User: How can an antibody grip a site where greasy leucines and isoleucines lie among charged lysines, spread over helices and loops? The target is an Ada metal-binding domain-containing protein from Bacteroidales, possibly just one domain of it.

Target: MDEKEKIQAILNRDSQYDGVFWYGVKSTGIVCKPSCSAKIPLLKNIELFDNVEDALKNLFKLIYIR

Starting antibody Fv: VH: QVQLVQSGAEVKKPGSSVKVSCKASGGSVSYDVISWVRQAPGQGLEWMGWIVIKYDAPNYAQKFQGRVIITADESSNTAYMELNSLKSEDTAVYYCAKFAYIYDPSGYPTLATFLDIWGQGTMVTVSS VL: DIVLTQTPLSLPVSLGDQASISCRSSQSLVDSDGDNSLHWYLQKPGQSPKLLIYKASNRASGVPDRFSGSGSGTDFTLKISRVEAEDLGVYFCSQGLQSPPVTFGAGTKLELK

Computed backbone of the complex, before any changes:
């Protein structure tokens, strides 16, 4: 998936991409799946990851995977 | 404060296309979500789709899928909506509008589900 | 798809009257944080819609306190305590809980008798 497709999936909360990529919220350290029910953060504060392990390495503190 | 300024009114023939622009001023909207909403004369509001300008990442309402193309140009801070195969029922005022960001109780900005800033509207008349 | 039903569609008033407008949703609009994803806009004649109330009960910046919103889940109400001439126009409710991200009610026209 390219960045554009990932952004579309996040905004649509598209569960077909759960397990395909993750996004991390830089300000909170939370890692989310595309279908996460949490409010969508300011998009400049997210980082995209192709696997959850890379997300955990890049975020100092894992709080929740949603 | 951000303002959205749209291109001028257009008169079109059935079967043609129209492309409406929406330029933001007074701040960057690169990470904002811009919606397109139309209103036929004397009618209500109809959501057509949205775009994130930075990513040129559109999404479309099912009714308009295949006829509408929403694009963006980050360098000019502008979104565009193109509607193809125009019919008389496409006669409407077309608005662009921006979703707000609001702070949650923890102080973090999140994408709201309401449109806080609207363009002035663009009248598109489709007639023979 | 979520359907929003506004009543009445036309509301004739005299200046100084109280006004009450209903918006009913086919599904609950409560999000994961407990917020109601139901918003109100006013479109004055010849103008773009403007945000009036967000998350059921919060007034947007610059909106007078004679406007109040209430309700939760599926039933929502907008009230104007004393109608002024500048309040005339069409009121729309909207939801943003579901994909697609925006659905509007049909509108309520507030107009002079």
């Amino acid at each position: 998936m390219d960045e554009k497709e990932k952004i579309q999936a996040i905004l649509n909360r598209d569960s077909q991409y759960d397990g395909v990529f993750w996004y991390g919220v830089k300000s909170t350290g939370i890692v989310c799946k595309p279908s996460c029910s949490a409010k969508i953060p300011l998009l400049k504060n997210i980082e995209l990851f192709d696997n959850v392990e890379d997300a955990l390495k890049n975020l100092f503190k894992l709080i929740y995977i949603r | 404060q951000v303002q959205l300024v749209q291109s001028g009114a257009e008169v079109k023939k059935p079967g043609s296309s129209v492309k409406v622009s929406c330029k933001a001023s007074g701040g960057s909207v690169s990470y904002d979500v811009i919606s397109w909403v139309r209103q036929a004369p004397g009618q209500g509001l109809e959501w057509m789709g949205w775009i994130v300008i930075k990513y040129d990442a559109p999404n479309y309402a099912q009714k308009f899928q295949g006829r509408v193309i929403i694009t963006a140009d980050e360098s000019s801070n502008t979104a565009y909506m193109e509607l193809n195969s125009l019919k008389s029922e496409d006669t409407a005022v077309y608005y662009c509008a921006k979703f707000a960001y609001i702070y949650d109780p923890s102080g973090y900005p999140t994408l709201a589900t309401f449109l806080d800033i609207w363009g002035q509207g663009t009248m598109v008349t489709v007639s023979s | 798809d979520i359907v929003l039903t506004q009543t009445p569609l036309s509301l004739p008033v005299s200046l100084g009257d109280q006004a009450s407008i209903s918006c009913r949703s086919s599904q609950s609009l409560v999000d994961s944080d407990g917020d109601n994803s139901l918003h109100w806009y006013l479109q004055k004649p010849g103008q773009s819609p403007k945000l009036l109330i967000y998350k059921a009960s919060n007034r947007a910046s610059g909106v007078p306190d004679r406007f109040s919103g209430s309700g939760s889940g599926t039933d929502f109400t907008l009230k104007i305590s004393r109608v002024e001439a500048e309040d005339l126009g069409v009121y729309f409710c909207s939801q943003g809980l579901q994909s697609p991200p925006v659905t509007f009610g049909a509108g309520t026209k507030l107009e002079l008798k």

Expert: It has to cover the nonpolar patches while leaving charges and backbone groups with partners or water. The structures and the effect of each mutation discussed here are computed predictions, not measurements. Numbering runs sequentially along each chain, and binder residues are marked VH or VL. Each round is compared with the baseline, the best design so far.

User: The first round is VH Y101W. In CDR-H3, VH Tyr101 rests against target Leu42. What happens?

Expert: The variant is expected to be a far weaker binder, so the baseline stays. No reliable complex emerges. The larger indole may not fit the space that tyrosine occupies.

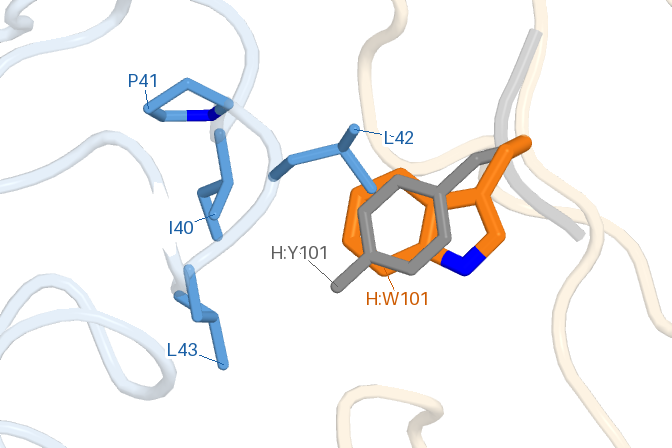
VH Y101W beside target Ile40, Pro41, Leu42 and Leu43, with the old side chain gray, the new one orange and target residues blue. The close-ups each come from a single predicted structure, whose polar contacts are dashed; the discussion ignores those that don't recur across predictions.

User: Next is VH P58T/S106R. The backbone of VH Pro58, in CDR-H2, hydrogen-bonds to target Gln8, while VH Ser106 in CDR-H3 has no lasting contact.

Expert: This pair outperforms by a wide margin in silico and becomes the baseline. VH Thr58 keeps the backbone bond, and VH Arg106 finds no steady partner. Nearby, VH Trp50 now meets target Gln8, VH Ala57 meets Ile7, and VH Asp56 trades its backbone bond to Lys4 for a salt bridge. Removing proline may let the loop settle against the helix, but neither mutation can be credited alone.

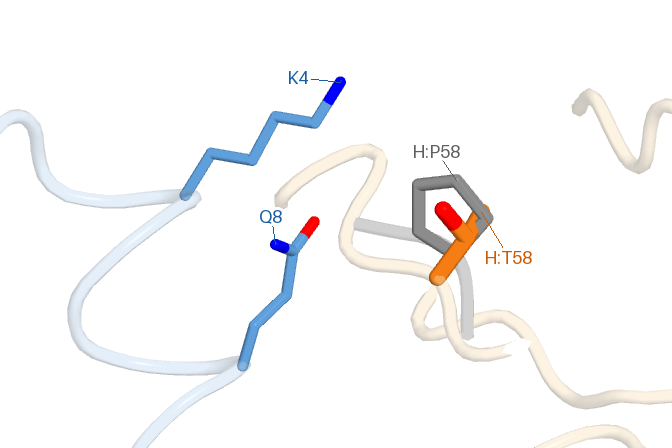
VH P58T with target Lys4 and Gln8.

User: What about VH I102D? VH Ile102, in CDR-H3, makes no consistent contact with the target.

Expert: It is a better predicted binder and is carried forward. The contacts don't explain why: the aspartate also stays clear of the target, VH Val33 leaves target Leu11, and VH Pro109 loses its backbone bond with Leu42. A polar residue might simply suit this spot in the loop.

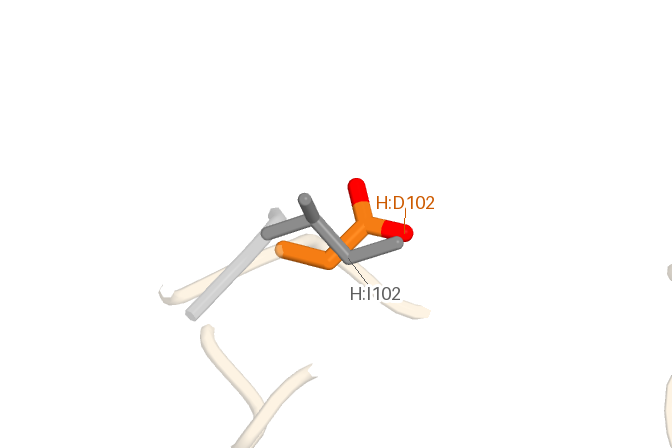
VH I102D, with no target residue near enough to be drawn.

User: Now VH T58P/VL D33F. VH Thr58 has the backbone bond to target Gln8, and VL Asp33, in CDR-L1, forms a salt bridge with target Lys39.

Expert: Together they are predicted to weaken binding greatly and are dropped. The model cannot place the antibody with confidence. Proline restricts the backbone again and phenylalanine removes a charge partner for the lysine, so either or both could be responsible.

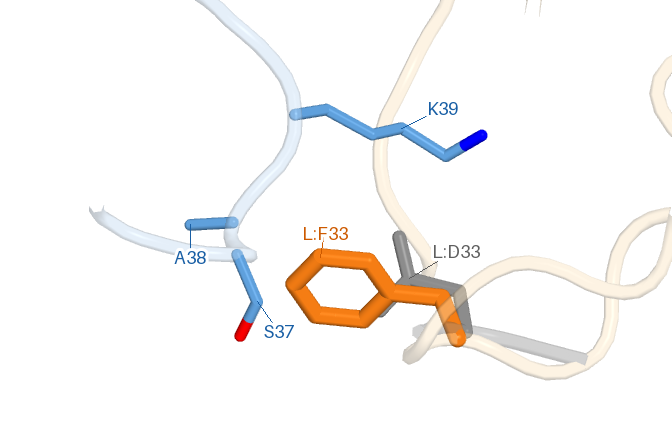
VL D33F with target Ser37, Ala38 and Lys39.

User: And VL S32A? In CDR-L1, VL Ser32 lies against target Ser37 and hydrogen-bonds to its backbone.

Expert: Predicted binding is essentially unchanged, and the baseline keeps serine. Alanine loses the hydrogen bond but still touches Ser37, which suggests the hydroxyl adds little, perhaps because water can stand in for it.

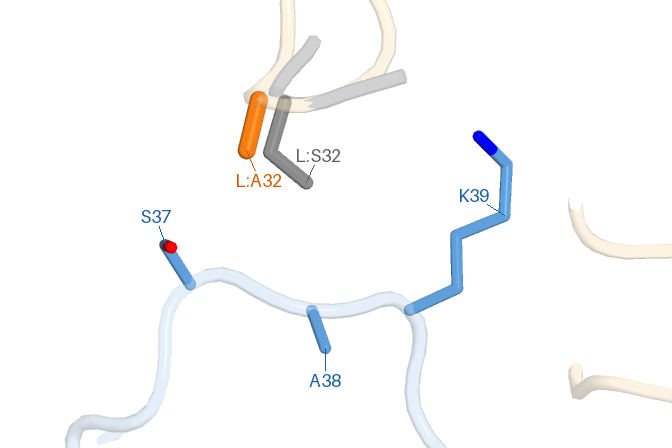
VL S32A with target Ser37, Ala38 and Lys39.

User: How does VH D56Y fare? VH Asp56, in CDR-H2, has the salt bridge to target Lys4.

Expert: It performs about the same in silico and is not adopted. Tyrosine only grazes target Lys4 and Gln8. The bridge therefore seems dispensable, as exposed ion pairs often are, since water competes for both charges.

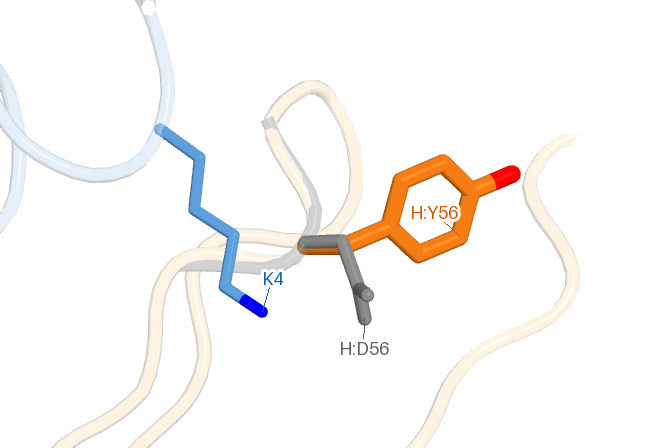
VH D56Y with target Lys4.

User: Then comes VH Y31R/D56W. VH Tyr31, in CDR-H1, leans on target Leu43 and Lys44, and VH Asp56 pairs with target Lys4.

Expert: This is a much poorer predicted binder, so the baseline holds. There is no trustworthy arrangement to inspect. Arginine brings positive charge toward a leucine and a lysine, and tryptophan adds bulk by the helix, but this round cannot separate their effects.

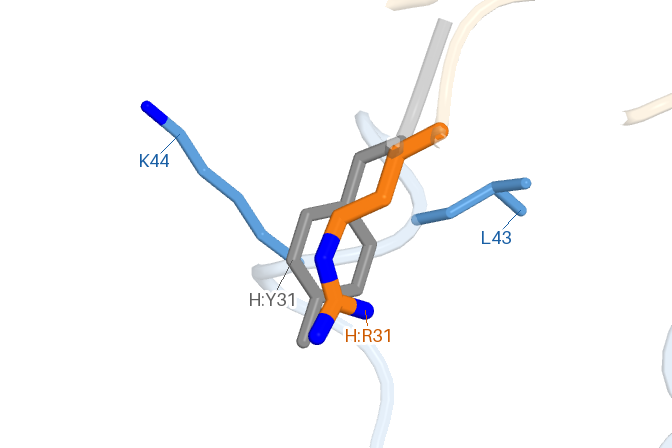
VH Y31R with target Leu43 and Lys44.

User: What if the mutation is VH Y31I, again replacing the ring that lies on target Leu43 and Lys44?

Expert: It underperforms severely in silico and is discarded, with no dependable binding geometry. Being hydrophobic is evidently not enough. Isoleucine branches right next to the backbone, which may suit the loop or the target surface poorly.

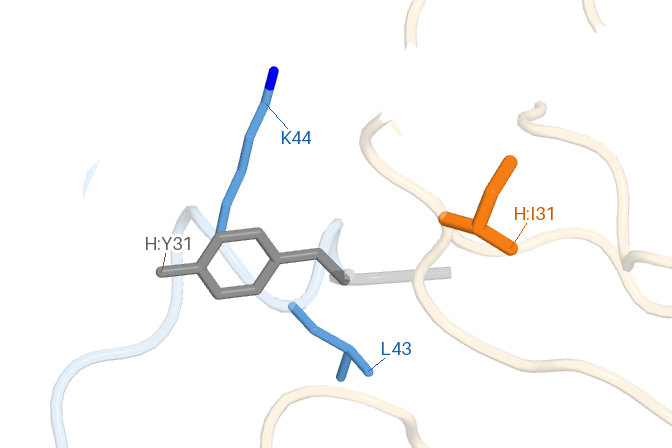
VH Y31I laid onto the baseline's pose, with target Leu43 and Lys44.

User: Next, VH A57L. VH Ala57, in CDR-H2, sits against target Ile7 and Gln8.

Expert: Leucine is predicted to weaken binding sharply, so alanine stays. The new side chain touches target Lys4 as well as Ile7 and Gln8, but its neighbours pay. VH Thr58 loses its bond to Gln8, VH Asn59 loses its bond to Asn12, and VH Asp56 swaps its salt bridge for a backbone bond to Lys4. The extra bulk probably pushes the loop out of position.

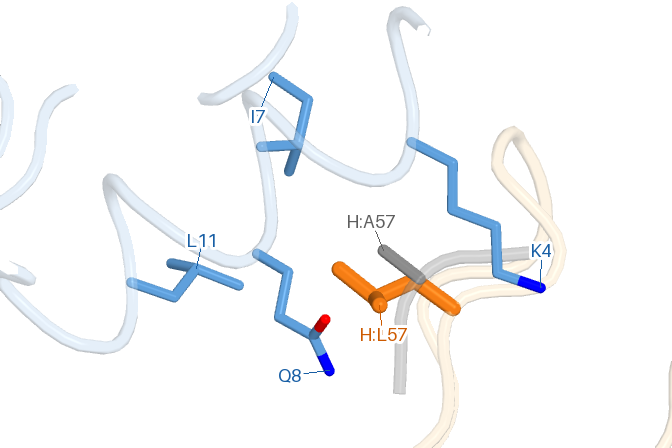
VH A57L with target Lys4, Ile7, Gln8 and Leu11.

User: What does VH Y31R do by itself, in place of the tyrosine on target Leu43 and Lys44?

Expert: It is expected to be a much weaker binder and is not kept. Arginine stays against Lys44 but loses Leu43. VH Val33 regains target Leu11 and VH Asp56 gains a backbone bond to Lys4, without making up the loss. Uncovering the leucine and bringing like charges together are plausible causes. This mutation could thus account for the VH Y31R/D56W result by itself.

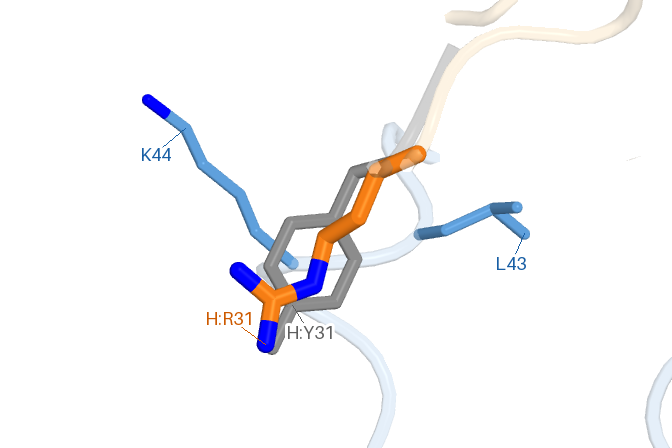
VH Y31R with target Leu43 and Lys44.

User: Now VH L111D. In CDR-H3, VH Leu111 packs against target Ile40, and their backbones share a hydrogen bond.

Expert: The result is a far poorer predicted binder, leaving the baseline in place. No convincing complex forms in the model. Aspartate could in principle keep the backbone bond, so the likelier problem is a charge pressed against nonpolar Ile40.

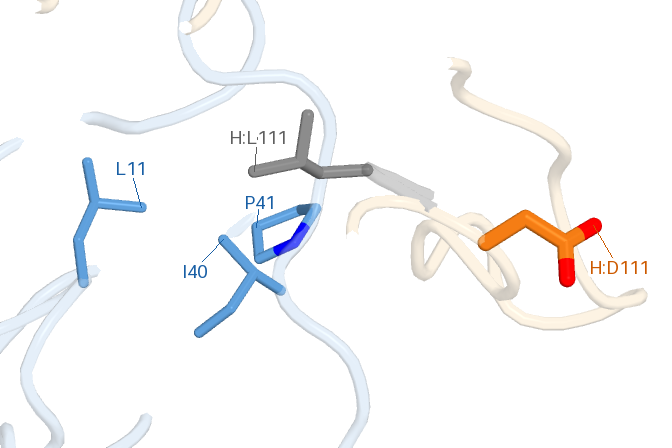
VH L111D laid onto the baseline's pose, with target Leu11, Ile40 and Pro41.

User: And VH T58E, where VH Thr58 bonds to target Gln8 through its backbone?

Expert: Predicted binding hardly moves, so threonine remains. Glutamate keeps that bond and forms a salt bridge with target Lys4, while VH Asp56 gives up its own bridge for a backbone bond. VH Ala57 shifts from Gln8 to Lys4, and VL Pro100 reaches target Asn12. The lysine seems merely to exchange partners, which would explain the lack of gain.

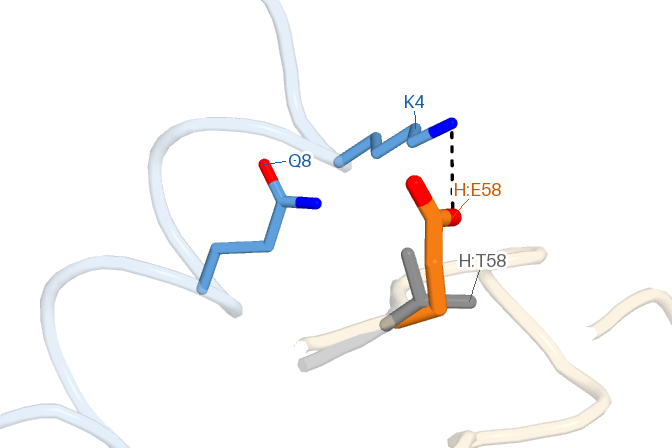
VH T58E with target Lys4 and Gln8.

User: What about VH Y55D/L111P? VH Tyr55, in CDR-H2, covers target Glu3 and Ile7, and VH Leu111 has its side-chain and backbone contacts with target Ile40.

Expert: The pair underperforms drastically in silico and is set aside. Its placement is too uncertain to read contacts from. Aspartate would face the like charge of Glu3, and proline has no backbone NH to donate, but their shares of the damage are unknown.

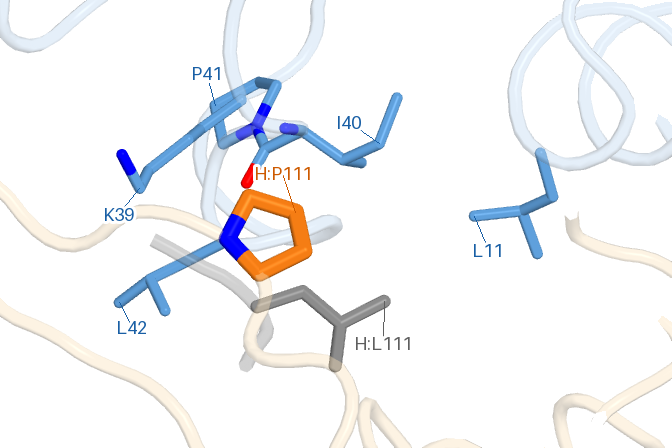
VH L111P laid onto the baseline's pose, with target Leu11, Lys39, Ile40, Pro41 and Leu42.

User: Next is VH Y31Q, another replacement for the tyrosine on target Leu43 and Lys44.

Expert: Glutamine is predicted to weaken binding greatly, and the baseline stands. It touches Lys44 and hydrogen-bonds to its backbone, and VH Val33 returns to target Leu11, yet the Leu43 contact is gone. Since glutamine is neutral, this points to losing Leu43 as a problem it shares with arginine.

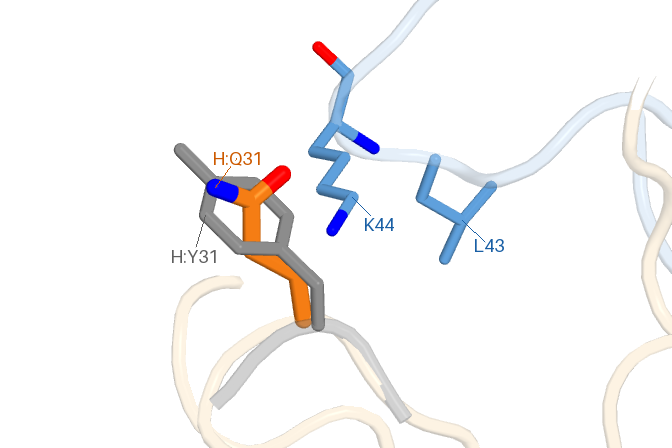
VH Y31Q with target Leu43 and Lys44.

User: How about VH T110V/VL P101R? VH Thr110, in CDR-H3, lies along target Lys39, while VL Pro101, in CDR-L3, has no stable contact.

Expert: This variant is expected to be a stronger binder and becomes the baseline. Valine stays on Lys39, and the arginine has no steady partner. VL Ser99 gains a backbone bond to target Arg13 and VL Pro100 meets Leu11, though VH Asn59 loses its bond to Asn12. Valine may suit the lysine's hydrocarbon stem, or removing proline may let CDR-L3 move closer; neither is tested alone.

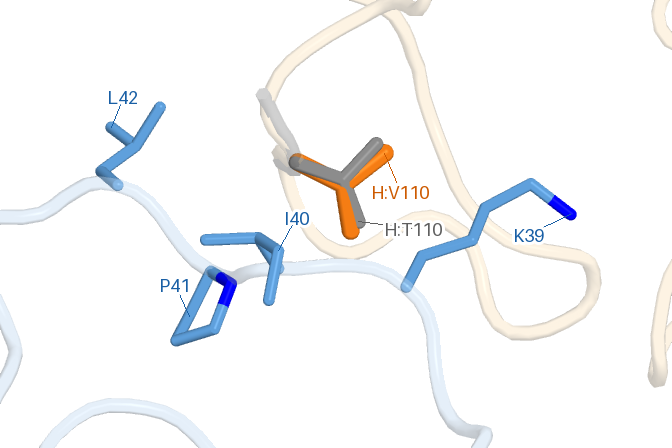
VH T110V with target Lys39, Ile40, Pro41 and Leu42.

User: Now VH Y55Q/VL D31A. VH Tyr55 rests on target Glu3 and Ile7, and VL Asp31, in CDR-L1, forms a salt bridge with target Lys39.

Expert: It is a poorer predicted binder and is not carried forward. Glutamine hydrogen-bonds to Glu3 and touches Glu3, Lys4 and Ile7, but VH Asp56 loses its bridge to Lys4. Alanine scarcely reaches Lys39, while VL Asp33 and Asp35 now pack against that lysine and VH Pro109 meets target Ser27. The cost could come from the lost ring, the lost charge or both.

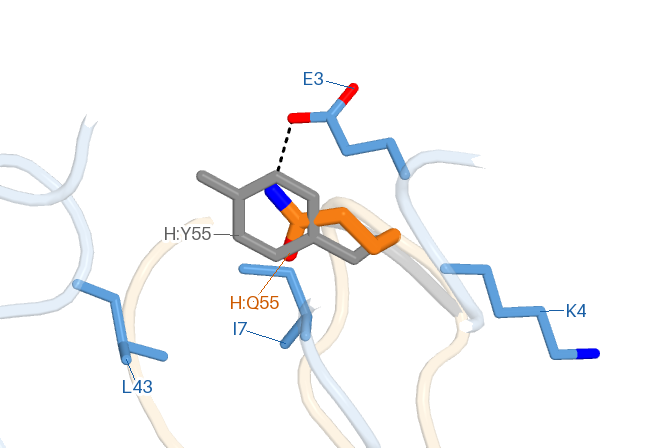
VH Y55Q with target Glu3, Lys4, Ile7 and Leu43.

User: And VH Y31L/VL D31A? These replace the tyrosine on target Leu43 and Lys44 and the same aspartate paired with target Lys39.

Expert: In silico it roughly ties with the baseline, which is retained. Leucine keeps both Leu43 and Lys44, perhaps because it is nonpolar and branches farther out than isoleucine. Alanine again only brushes Lys39, with the same new contacts for VL Asp33, VL Asp35 and VH Pro109. Unless the two mutations offset each other, VL Asp31 is expendable, making VH Y55Q the likelier cause of the previous round's decline.

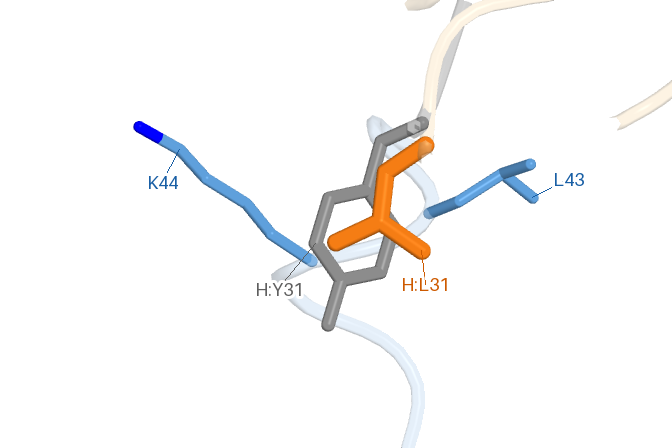
VH Y31L with target Leu43 and Lys44.

User: Which design comes out best overall?

Expert: The one carrying VH P58T/I102D/S106R/T110V and VL P101R. It is a far better predicted binder than the start, with a confidently modelled interface.

Final Fv: VH: QVQLVQSGAEVKKPGSSVKVSCKASGGSVSYDVISWVRQAPGQGLEWMGWIVIKYDATNYAQKFQGRVIITADESSNTAYMELNSLKSEDTAVYYCAKFAYDYDPRGYPVLATFLDIWGQGTMVTVSS VL: DIVLTQTPLSLPVSLGDQASISCRSSQSLVDSDGDNSLHWYLQKPGQSPKLLIYKASNRASGVPDRFSGSGSGTDFTLKISRVEAEDLGVYFCSQGLQSPRVTFGAGTKLELK

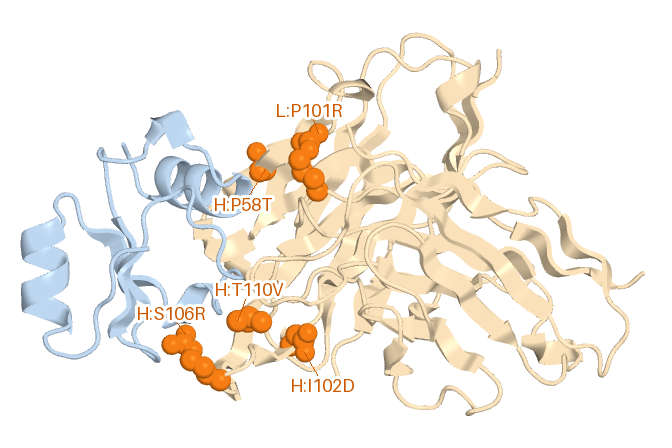
The whole final complex, with the target pale blue, the binder pale orange and side chains that differ from the start as orange spheres.

User: So what does this target want from a binder?

Expert: The predictions favor well-fitted cover for its nonpolar residues. That means tyrosine, or probably leucine, at VH 31 over target Leu43, tyrosine at VH 101 on Leu42, and leucine at VH 111, with its backbone bond, on Ile40. Along the helix bearing target Ile7 and Gln8, they favor a small residue at VH 57 and probably an aromatic ring at VH 55.

Acidic CDR-L1 residues surround target Lys39, although VL Asp31 appears replaceable, as do the VL Ser32 hydroxyl and the VH Asp56 bridge to target Lys4. Aspartate is favored at VH 102, away from the target. So are the pairs VH P58T/S106R and VH T110V/VL P101R, each of which removes a proline and brings new contacts at neighbouring residues.

The predictions argue against arginine, glutamine or isoleucine at VH 31, extra bulk at VH 57 or VH 101, and aspartate at VH 111. On this surface, a new hydrogen bond or salt bridge appears to be worth less than keeping the nonpolar fit intact.